# Fitting a nanobody to a DUF424 protein

The nanobody covers a surface built mostly from β-strands on a DUF424 domain-containing protein from Thermoproteota. Hydrophobic and polar side chains share this surface, with loops and helices alongside.

Target: MQEPLVYMKVFEVNGEKLVAICDEEVLGARLKEDKITLYVDPNFYGERLVPLSVALEEAKTATLLNLVGENIVNAAVREGLVHPQAILRVQGVPHAQVIRMTW

Starting nanobody: DVQLVESGGGLVQPGGSLRLSCAASGFTFMFSDMGWFRQAPGKEREFIGAIDPNGSLIYYADSEQGRFTISRDNSKNTLYLQMNSLRPEDTAVYYCAKLEGLGGLGPAGEFADYWGQGTLVTVSS

A model of the two together, with the target as the first chain:
């Protein structure tokens, strides 16, 4: 069994943790649909290429998630990290942003 | 304290261009959704567009018709609005806002947590 690889970058600033993850195949994509633009910026997503399961574990401790791509977004939904109604698609590519309250 | 300070407004002729800036402090700018709004005299505040933390996702309201560009420089904690092909009906006070989130496709004004003082743009021949 082979799991997909995803790009991941972790930002820790002022006690907050943002985890940016995108599917391997969408890194660098420039997408536009209607009044929405999405650039899958390698400087924001493209630090480490890791198995999907590794990225999901990192995402569970994030205060902010930024996810792009069918593999990571669907997996995050299955893990209860992303509500399906928070998904925005640009040229078929799903994007989800999740903000978690810190207590 | 959250502070948002707009600048770059002024008087411009129809067809002209202006670039507005918003200096941000008191919060983690690079983790925040930001937006631009405007309010013309006698009208309600109007959403112009929003941008996610690193500029990956940008959303524009229908009314701007492709004439405006939102960008940000996280190293300078600054949000920008490039306005081209300006018209007299673009005359308004322009506000920078820290948004609570992009939830769905288009935030209304009630989604903004904090507002700047505004910068006046006057488009007149």
């Amino acid at each position: 069994m082979q799991e997909p690889l995803v790009y991941m970058k972790v930002f820790e600033v002022n006690g907050e943790k943002l985890v940016a993850i995108c599917d391997e195949e969408v890194l660098g994509a420039r997408l536009k649909e209607d009044k929405i633009t999405l650039y899958v910026d390698p400087n924001f997503y493209g630090e480490r290429l890791v198995p999907l399961s590794v990225a999901l574990e990192e995402a569970k401790t994030a205060t902010l998630l930024n996810l792009v791509g069918e593999n990571i977004v669907n997996a995050a939904v299955r893990e209860g990290l992303v509500h399906p109604q928070a998904i925005l698609r640009v040229q078929g590519v799903p994007h989800a942003q999740v903000i978690r309250m810190t207590w | 304290d959250v502070q948002l300070v707009e600048s770059g407004g002024g008087l411009v002729q129809p067809g002209g261009s202006l670039r507005l800036s918003c200096a941000a402090s008191g919060f983690t700018f690079m983790f925040s959704d930001m937006g631009w709004f405007r309010q013309a005299p006698g009208k309600e505040r109007e959403f112009i567009g929003a941008i996610d933390p690193n500029g990956s996702l940008i959303y524009y309201a229908d009314s701007e018709q492709g004439r405006f560009t939102i960008s940000r420089d996280n190293s300078k904690n600054t949000l920008y609005l490039q306005m081209n092909s300006l018209r007299p009906e673009d005359t308004a006070v322009y506000y920078c806002a820290k948004l609570e989130g992009l939830g769905g496709l288009g935030p209304a004004g009630e989604f903004a947590d904090y507002w700047g003082q505004g910068t006046l743009v006057t488009v007149s021949s």

The structures and outcomes here are computed predictions of the interface, not measurements. Numbering is sequential along each chain rather than following an antibody scheme, and residues belong to the nanobody unless labelled as the target's. Each variant is made from, and compared with, the running best.

## CDR1 and CDR2 against the strands

The first variant combines D52P, P53Y and I58Y in CDR2. D52 hydrogen-bonds to target N66, P53 grazes target Q97, and I58 pairs its backbone with target T37. Predicted binding is reduced. No reliable bound arrangement emerges, so the cause is uncertain, though proline cannot reproduce the aspartate's side-chain bond.

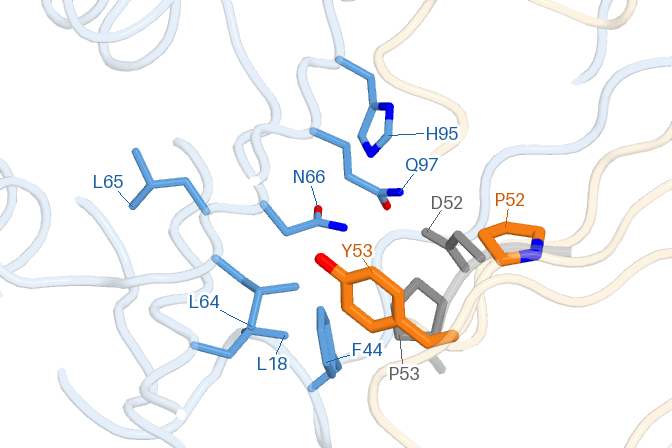
P53Y and D52P near target N66 and Q97, with old side chains gray, new ones orange and target residues blue. These views use one predicted model apiece and draw its polar contacts as dashes; only those that persist from model to model count as bonds in the text.

Next come M30S, D33N and D52N. In CDR1, M30 rests against target F11 and D33 hydrogen-bonds to target Q97, while D52 bonds to target N66. Computed binding goes down. The nanobody's placement is uncertain, and no single replacement can be blamed.

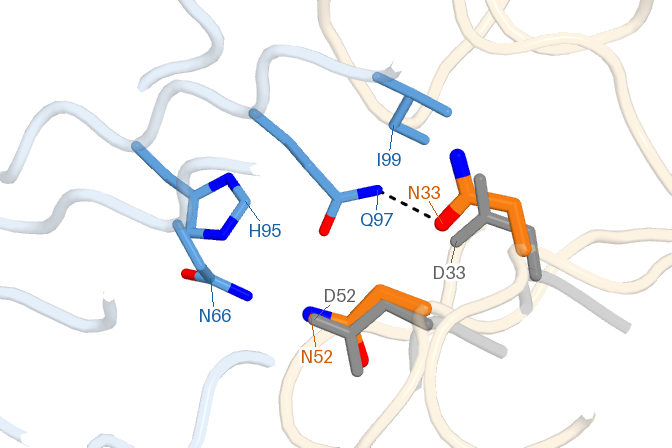
D52N and D33N beside target N66, H95 and Q97.

N54M, S56F and I58R alter CDR2 where N54 touches target F44, S56 bonds to the backbone of target Y39, and I58 pairs with target T37. The predicted effect is negative. Bulkier side chains might disturb this strand pairing, but there is no dependable structure to check.

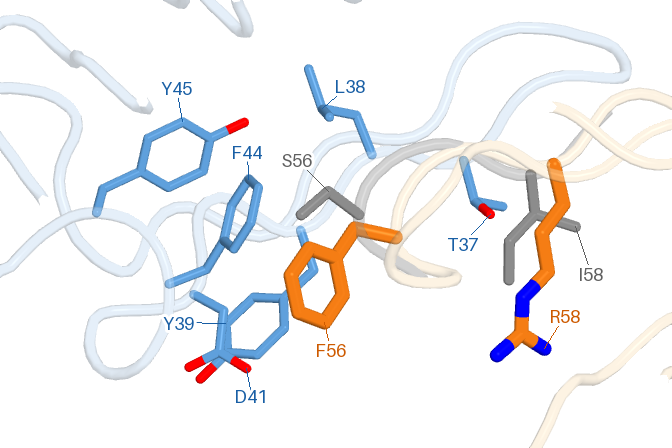
S56F and I58R along target T37, L38 and Y39.

## The rim and CDR3

T28I comes with G101L and G103R in CDR3. T28 touches target V13 and hydrogen-bonds to target N14, G101 skims target I99, and G103 has no lasting contact. Predicted binding is improved, making this the running best.

I28 lies against target V13 and E16, and L101 covers target Q97 and I99, while R103 finds no steady partner. G104 gains a backbone bond to target A86, P107 takes over from L105 at target L88, and an E64 backbone bond to target K35 appears as D62's salt bridge goes. Extra hydrophobic burial may help, although the replacements cannot be credited separately.

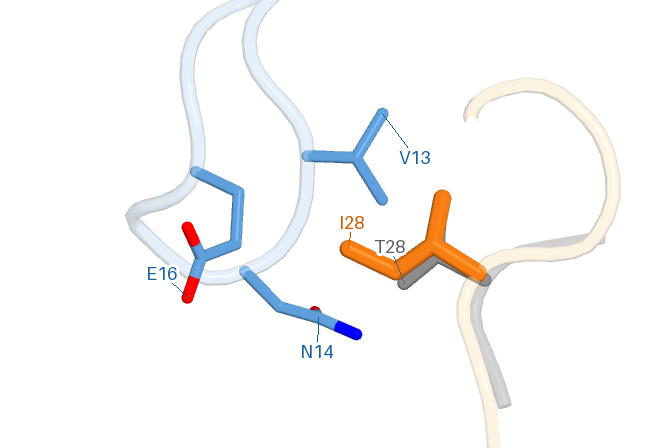
T28I beside target V13, N14 and E16.

G104L adds a side chain to the glycine bonded to target A86. This is predicted to be damaging. Leucine touches target A86, but the backbone bond disappears and P107 leaves target L88, suggesting that the loop benefits from glycine's flexibility.

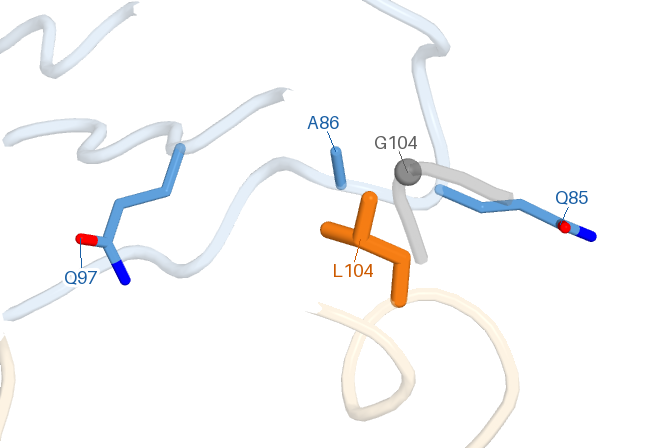
G104L near target Q85 and A86, with the old binder laid onto the new pose.

## Around target Q97 and beyond

D33N, now alone, neutralizes the aspartate bonded to target Q97. Computed binding goes up, and the replacement is kept. N33 retains that bond, while the contacts of M30 with target F11, L101 with target Q97 and G104 with target A86 lapse. The contacts do not explain the gain; perhaps an amide costs less to bury than a charge. Its earlier appearance in a losing combination shows how grouped replacements can hide a useful one.

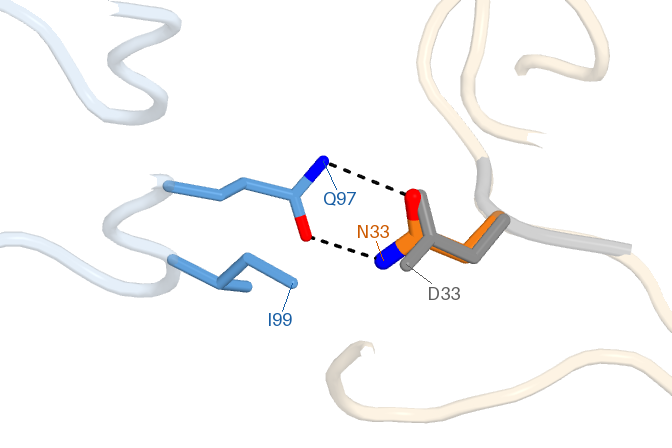
D33N next to target Q97 and I99.

P53N replaces a proline that now leans on target L18. It is expected to enhance affinity and joins the running best. N53 touches target L64 and hydrogen-bonds to target N66 and Q97. D52 adds a bond to target H95 and M30 returns to target F11, though some nearby contacts go. Asparagine both donates and accepts hydrogen bonds, which probably suits the target's amides.

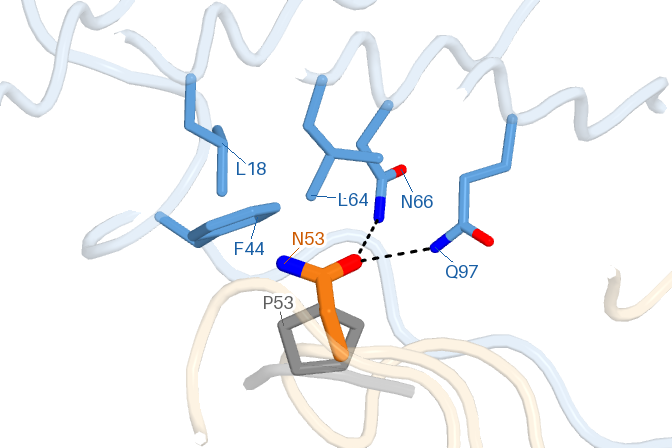
P53N among target L18, L64, N66 and Q97.

E110D shortens a CDR3 residue with no persistent target contact. Predicted binding is essentially unchanged, so E110 stays. Aspartate keeps the charge and likewise finds no partner, which probably explains the indifference.

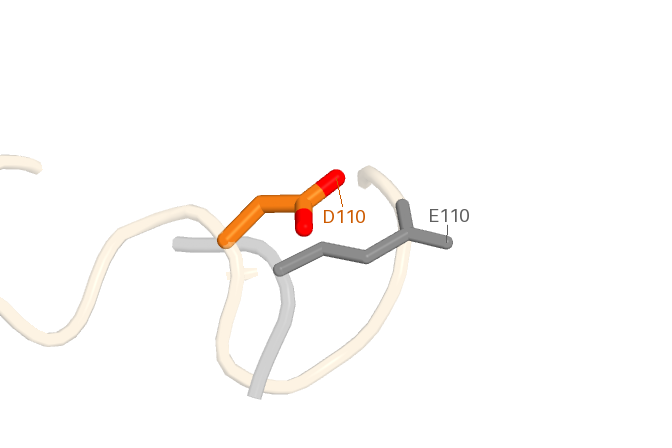
E110D, with no target residue near enough to draw.

## CDR2 and its neighboring loops

I28F, N53F and L57S arrive together. I28 contacts target V13 and E16, N53 bonds to target N66 and Q97, and L57 nestles among target I36, L88 and H95. Computed binding goes down sharply, with no trustworthy pose. Losing both the amide's bonds and leucine's bulk is a plausible cause.

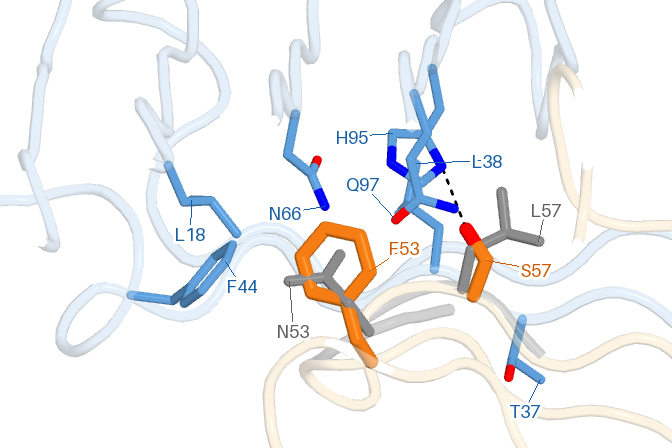
N53F and L57S near target N66, H95 and Q97.

I58N changes the side chain where the backbone pairs with target T37. It is expected to reduce affinity. The pairing survives, but E64 loses its bond to target K35 and R103 leaves target A86, despite new contacts from L57 and D62. Possibly β-branched isoleucine holds the strand in shape better.

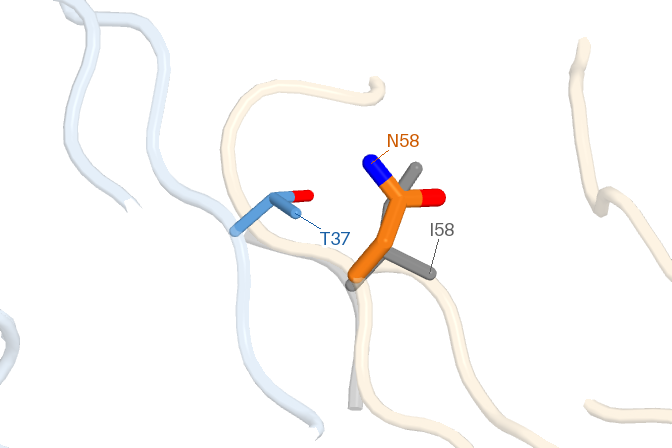
I58N opposite target T37.

M30I, N53Y and I58H replace, respectively, a contact with target F11, the link to target N66 and Q97, and the partner of target T37. The predicted effect is strongly negative. The complex cannot be modelled reliably, though tyrosine may be too large for the asparagine's place.

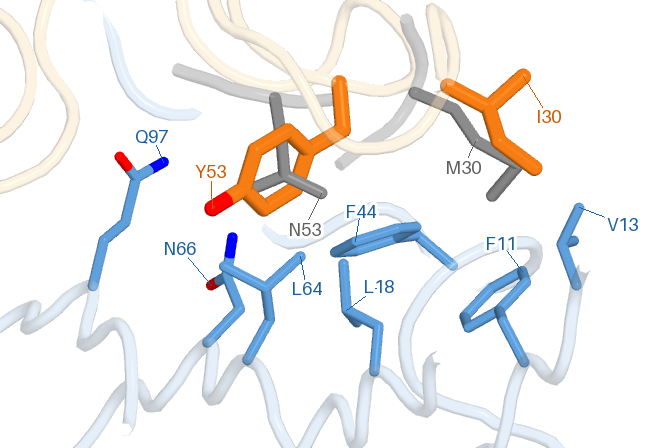
N53Y and M30I with target F11, N66 and Q97.

Another variant carries I28V, F31H and N54F. I28 touches target V13 and E16, F31 spans target V13, E16, K17, L18 and L64, and N54 meets target F44. Predicted binding is reduced. V28 touches target V13 and N14, and F54 reaches widely, including target F11, L18, F44 and Y45. However, H31 keeps only target E16 and L18, and N53 loses target L64. The new aromatic contacts may not repay those surrendered at position 31.

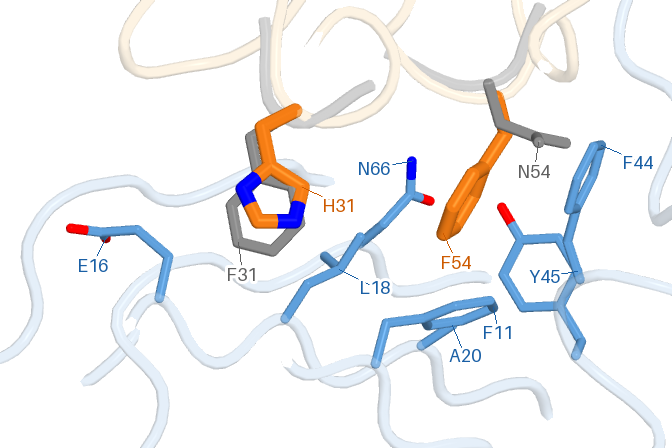
F31H and N54F among target F11, E16, L18 and F44.

N53P, E100R and R103N restore the proline and alter CDR3. N53 bonds to target N66 and Q97, E100 brushes target I99, and R103 now rests on target Q85 and A86. Computed binding goes down. R100 remains marginal, N103 bonds to the backbone of target A86, and P53 touches target L18. Losing N53's bonds, and D52's to target H95, probably contributes, since it reverses the earlier gain.

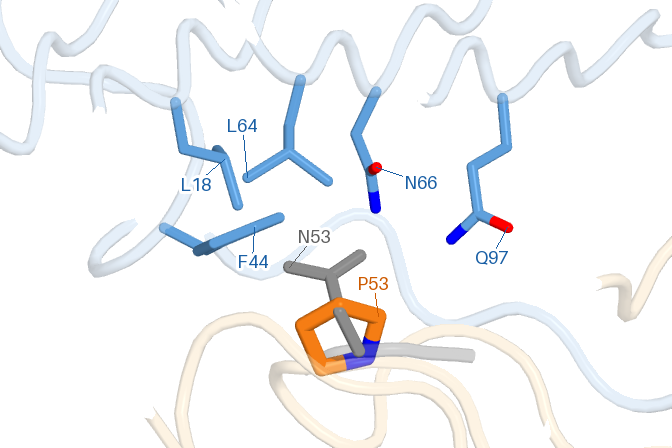
N53P near target L18, N66 and Q97.

N54W, L57D and L102I follow. N54 touches target F44, L57 contacts target I36, L88 and H95, and L102 just reaches target H95 and Q97. The combination is predicted to be very damaging. W54 adds contacts, including target F11 and a bond to target D41, while I102 has no steady partner. D57 keeps only target H95, to which it hydrogen-bonds. A charge beside the hydrophobic target I36 and L88 is a likely cost.

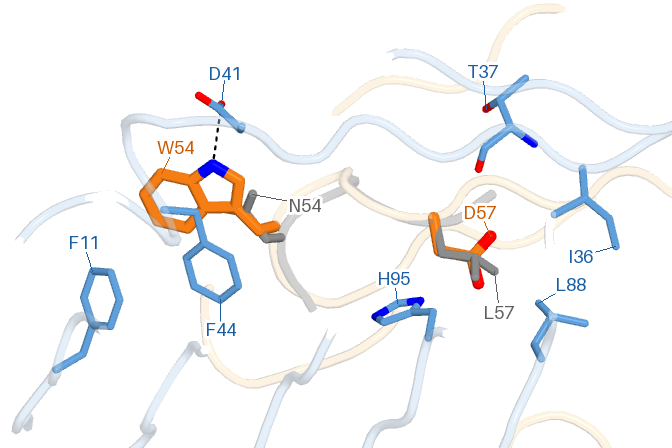
L57D and N54W with target F11, I36, D41, L88 and H95.

N53P and R103N are next paired with L102V. The old residues bond to target N66 and Q97, touch target Q85 and A86, and graze target H95 and Q97, respectively. Predicted binding is greatly reduced. P53 touches target Q97, V102 hardly reaches it, and N103 keeps only target A86. The missing bonds at position 53 probably matter again, but the contacts do not clearly explain the steeper fall.

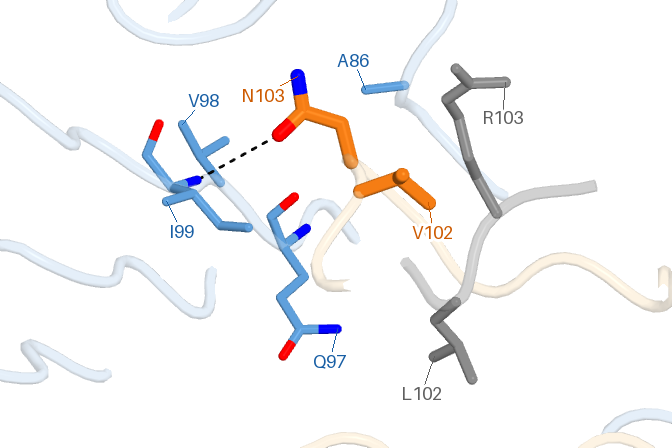
R103N and L102V near target A86 and Q97, with the old binder laid onto the new pose.

N33P, N54D and L57F affect the bond to target Q97, the contact with target F44, and the leucine against target I36, L88 and H95. They are expected to reduce affinity substantially. No convincing pose is available, but proline removes a hydrogen-bonding side chain and phenylalanine may crowd the leucine's site.

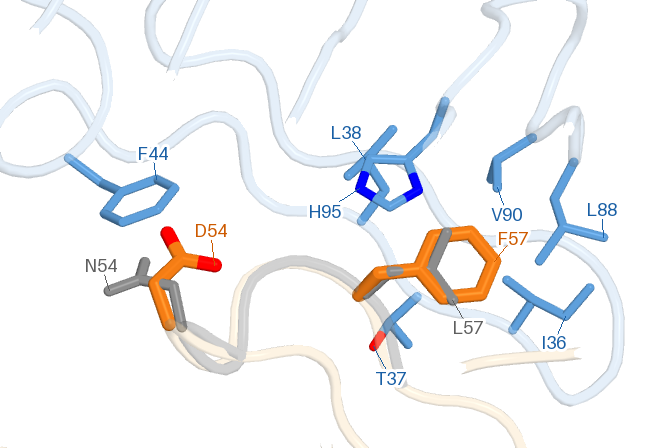
L57F and N54D near target I36, F44, L88 and H95.

I58F places an aromatic ring on the residue paired with target T37. Computed binding goes down steeply. The backbone bond persists and the ring touches target T37, while target K35 trades its E64 bond for contacts with Y59 and D62. As with I58N, losing β-branching may shift the strand, though the size of the drop is unexplained.

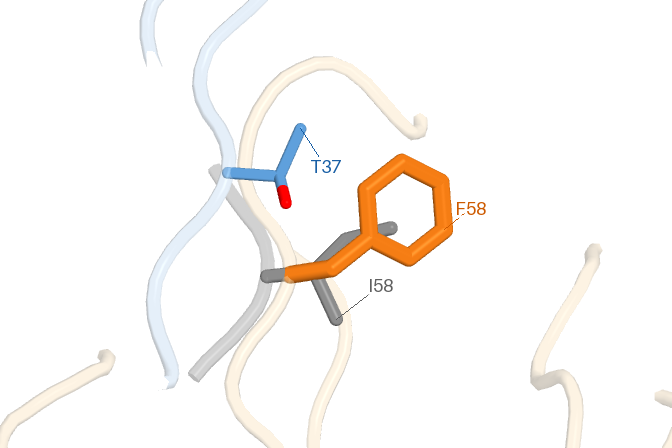
I58F beside target T37.

## The whole interface

The best design carries T28I, D33N, P53N, G101L and G103R. Its predicted binding is greatly improved over the start, and its interface is modelled with confidence.

Final nanobody: DVQLVESGGGLVQPGGSLRLSCAASGFIFMFSNMGWFRQAPGKEREFIGAIDNNGSLIYYADSEQGRFTISRDNSKNTLYLQMNSLRPEDTAVYYCAKLELLRGLGPAGEFADYWGQGTLVTVSS

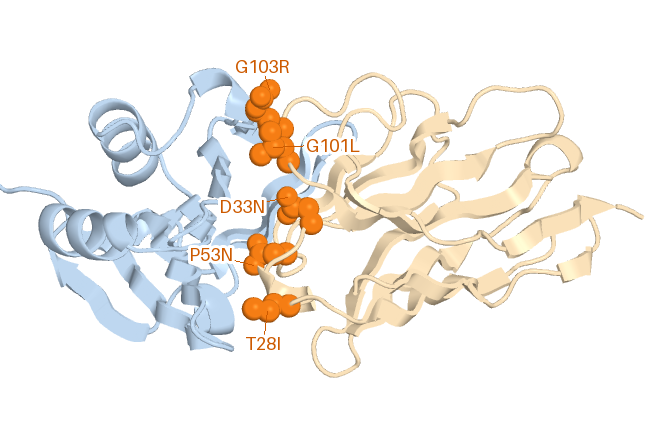
The final complex, with the target pale blue, the binder pale orange and side chains that differ from the start as orange spheres.

The predictions favor a polar center with hydrophobic flanks. The clearest evidence supports asparagine at 33 and 53, facing target Q97 and N66 alongside D52. On the flanks, the favored design keeps aromatic F31 over target V13 and L18, and aliphatic L57 against target I36 and L88, although these were only changed in combinations. I28, L101 and R103 are supported as a group.

The backbones of S56, I58 and Y60 pair with target Y39, T37 and K35, and isoleucine is preferred at 58 over asparagine or phenylalanine. The predictions also favor keeping glycine at 104, and avoiding proline or aromatic rings at 53 and polar residues at 57. Added bulk deserves caution: rings at 54 and 58 gain contacts in variants whose computed binding still falls.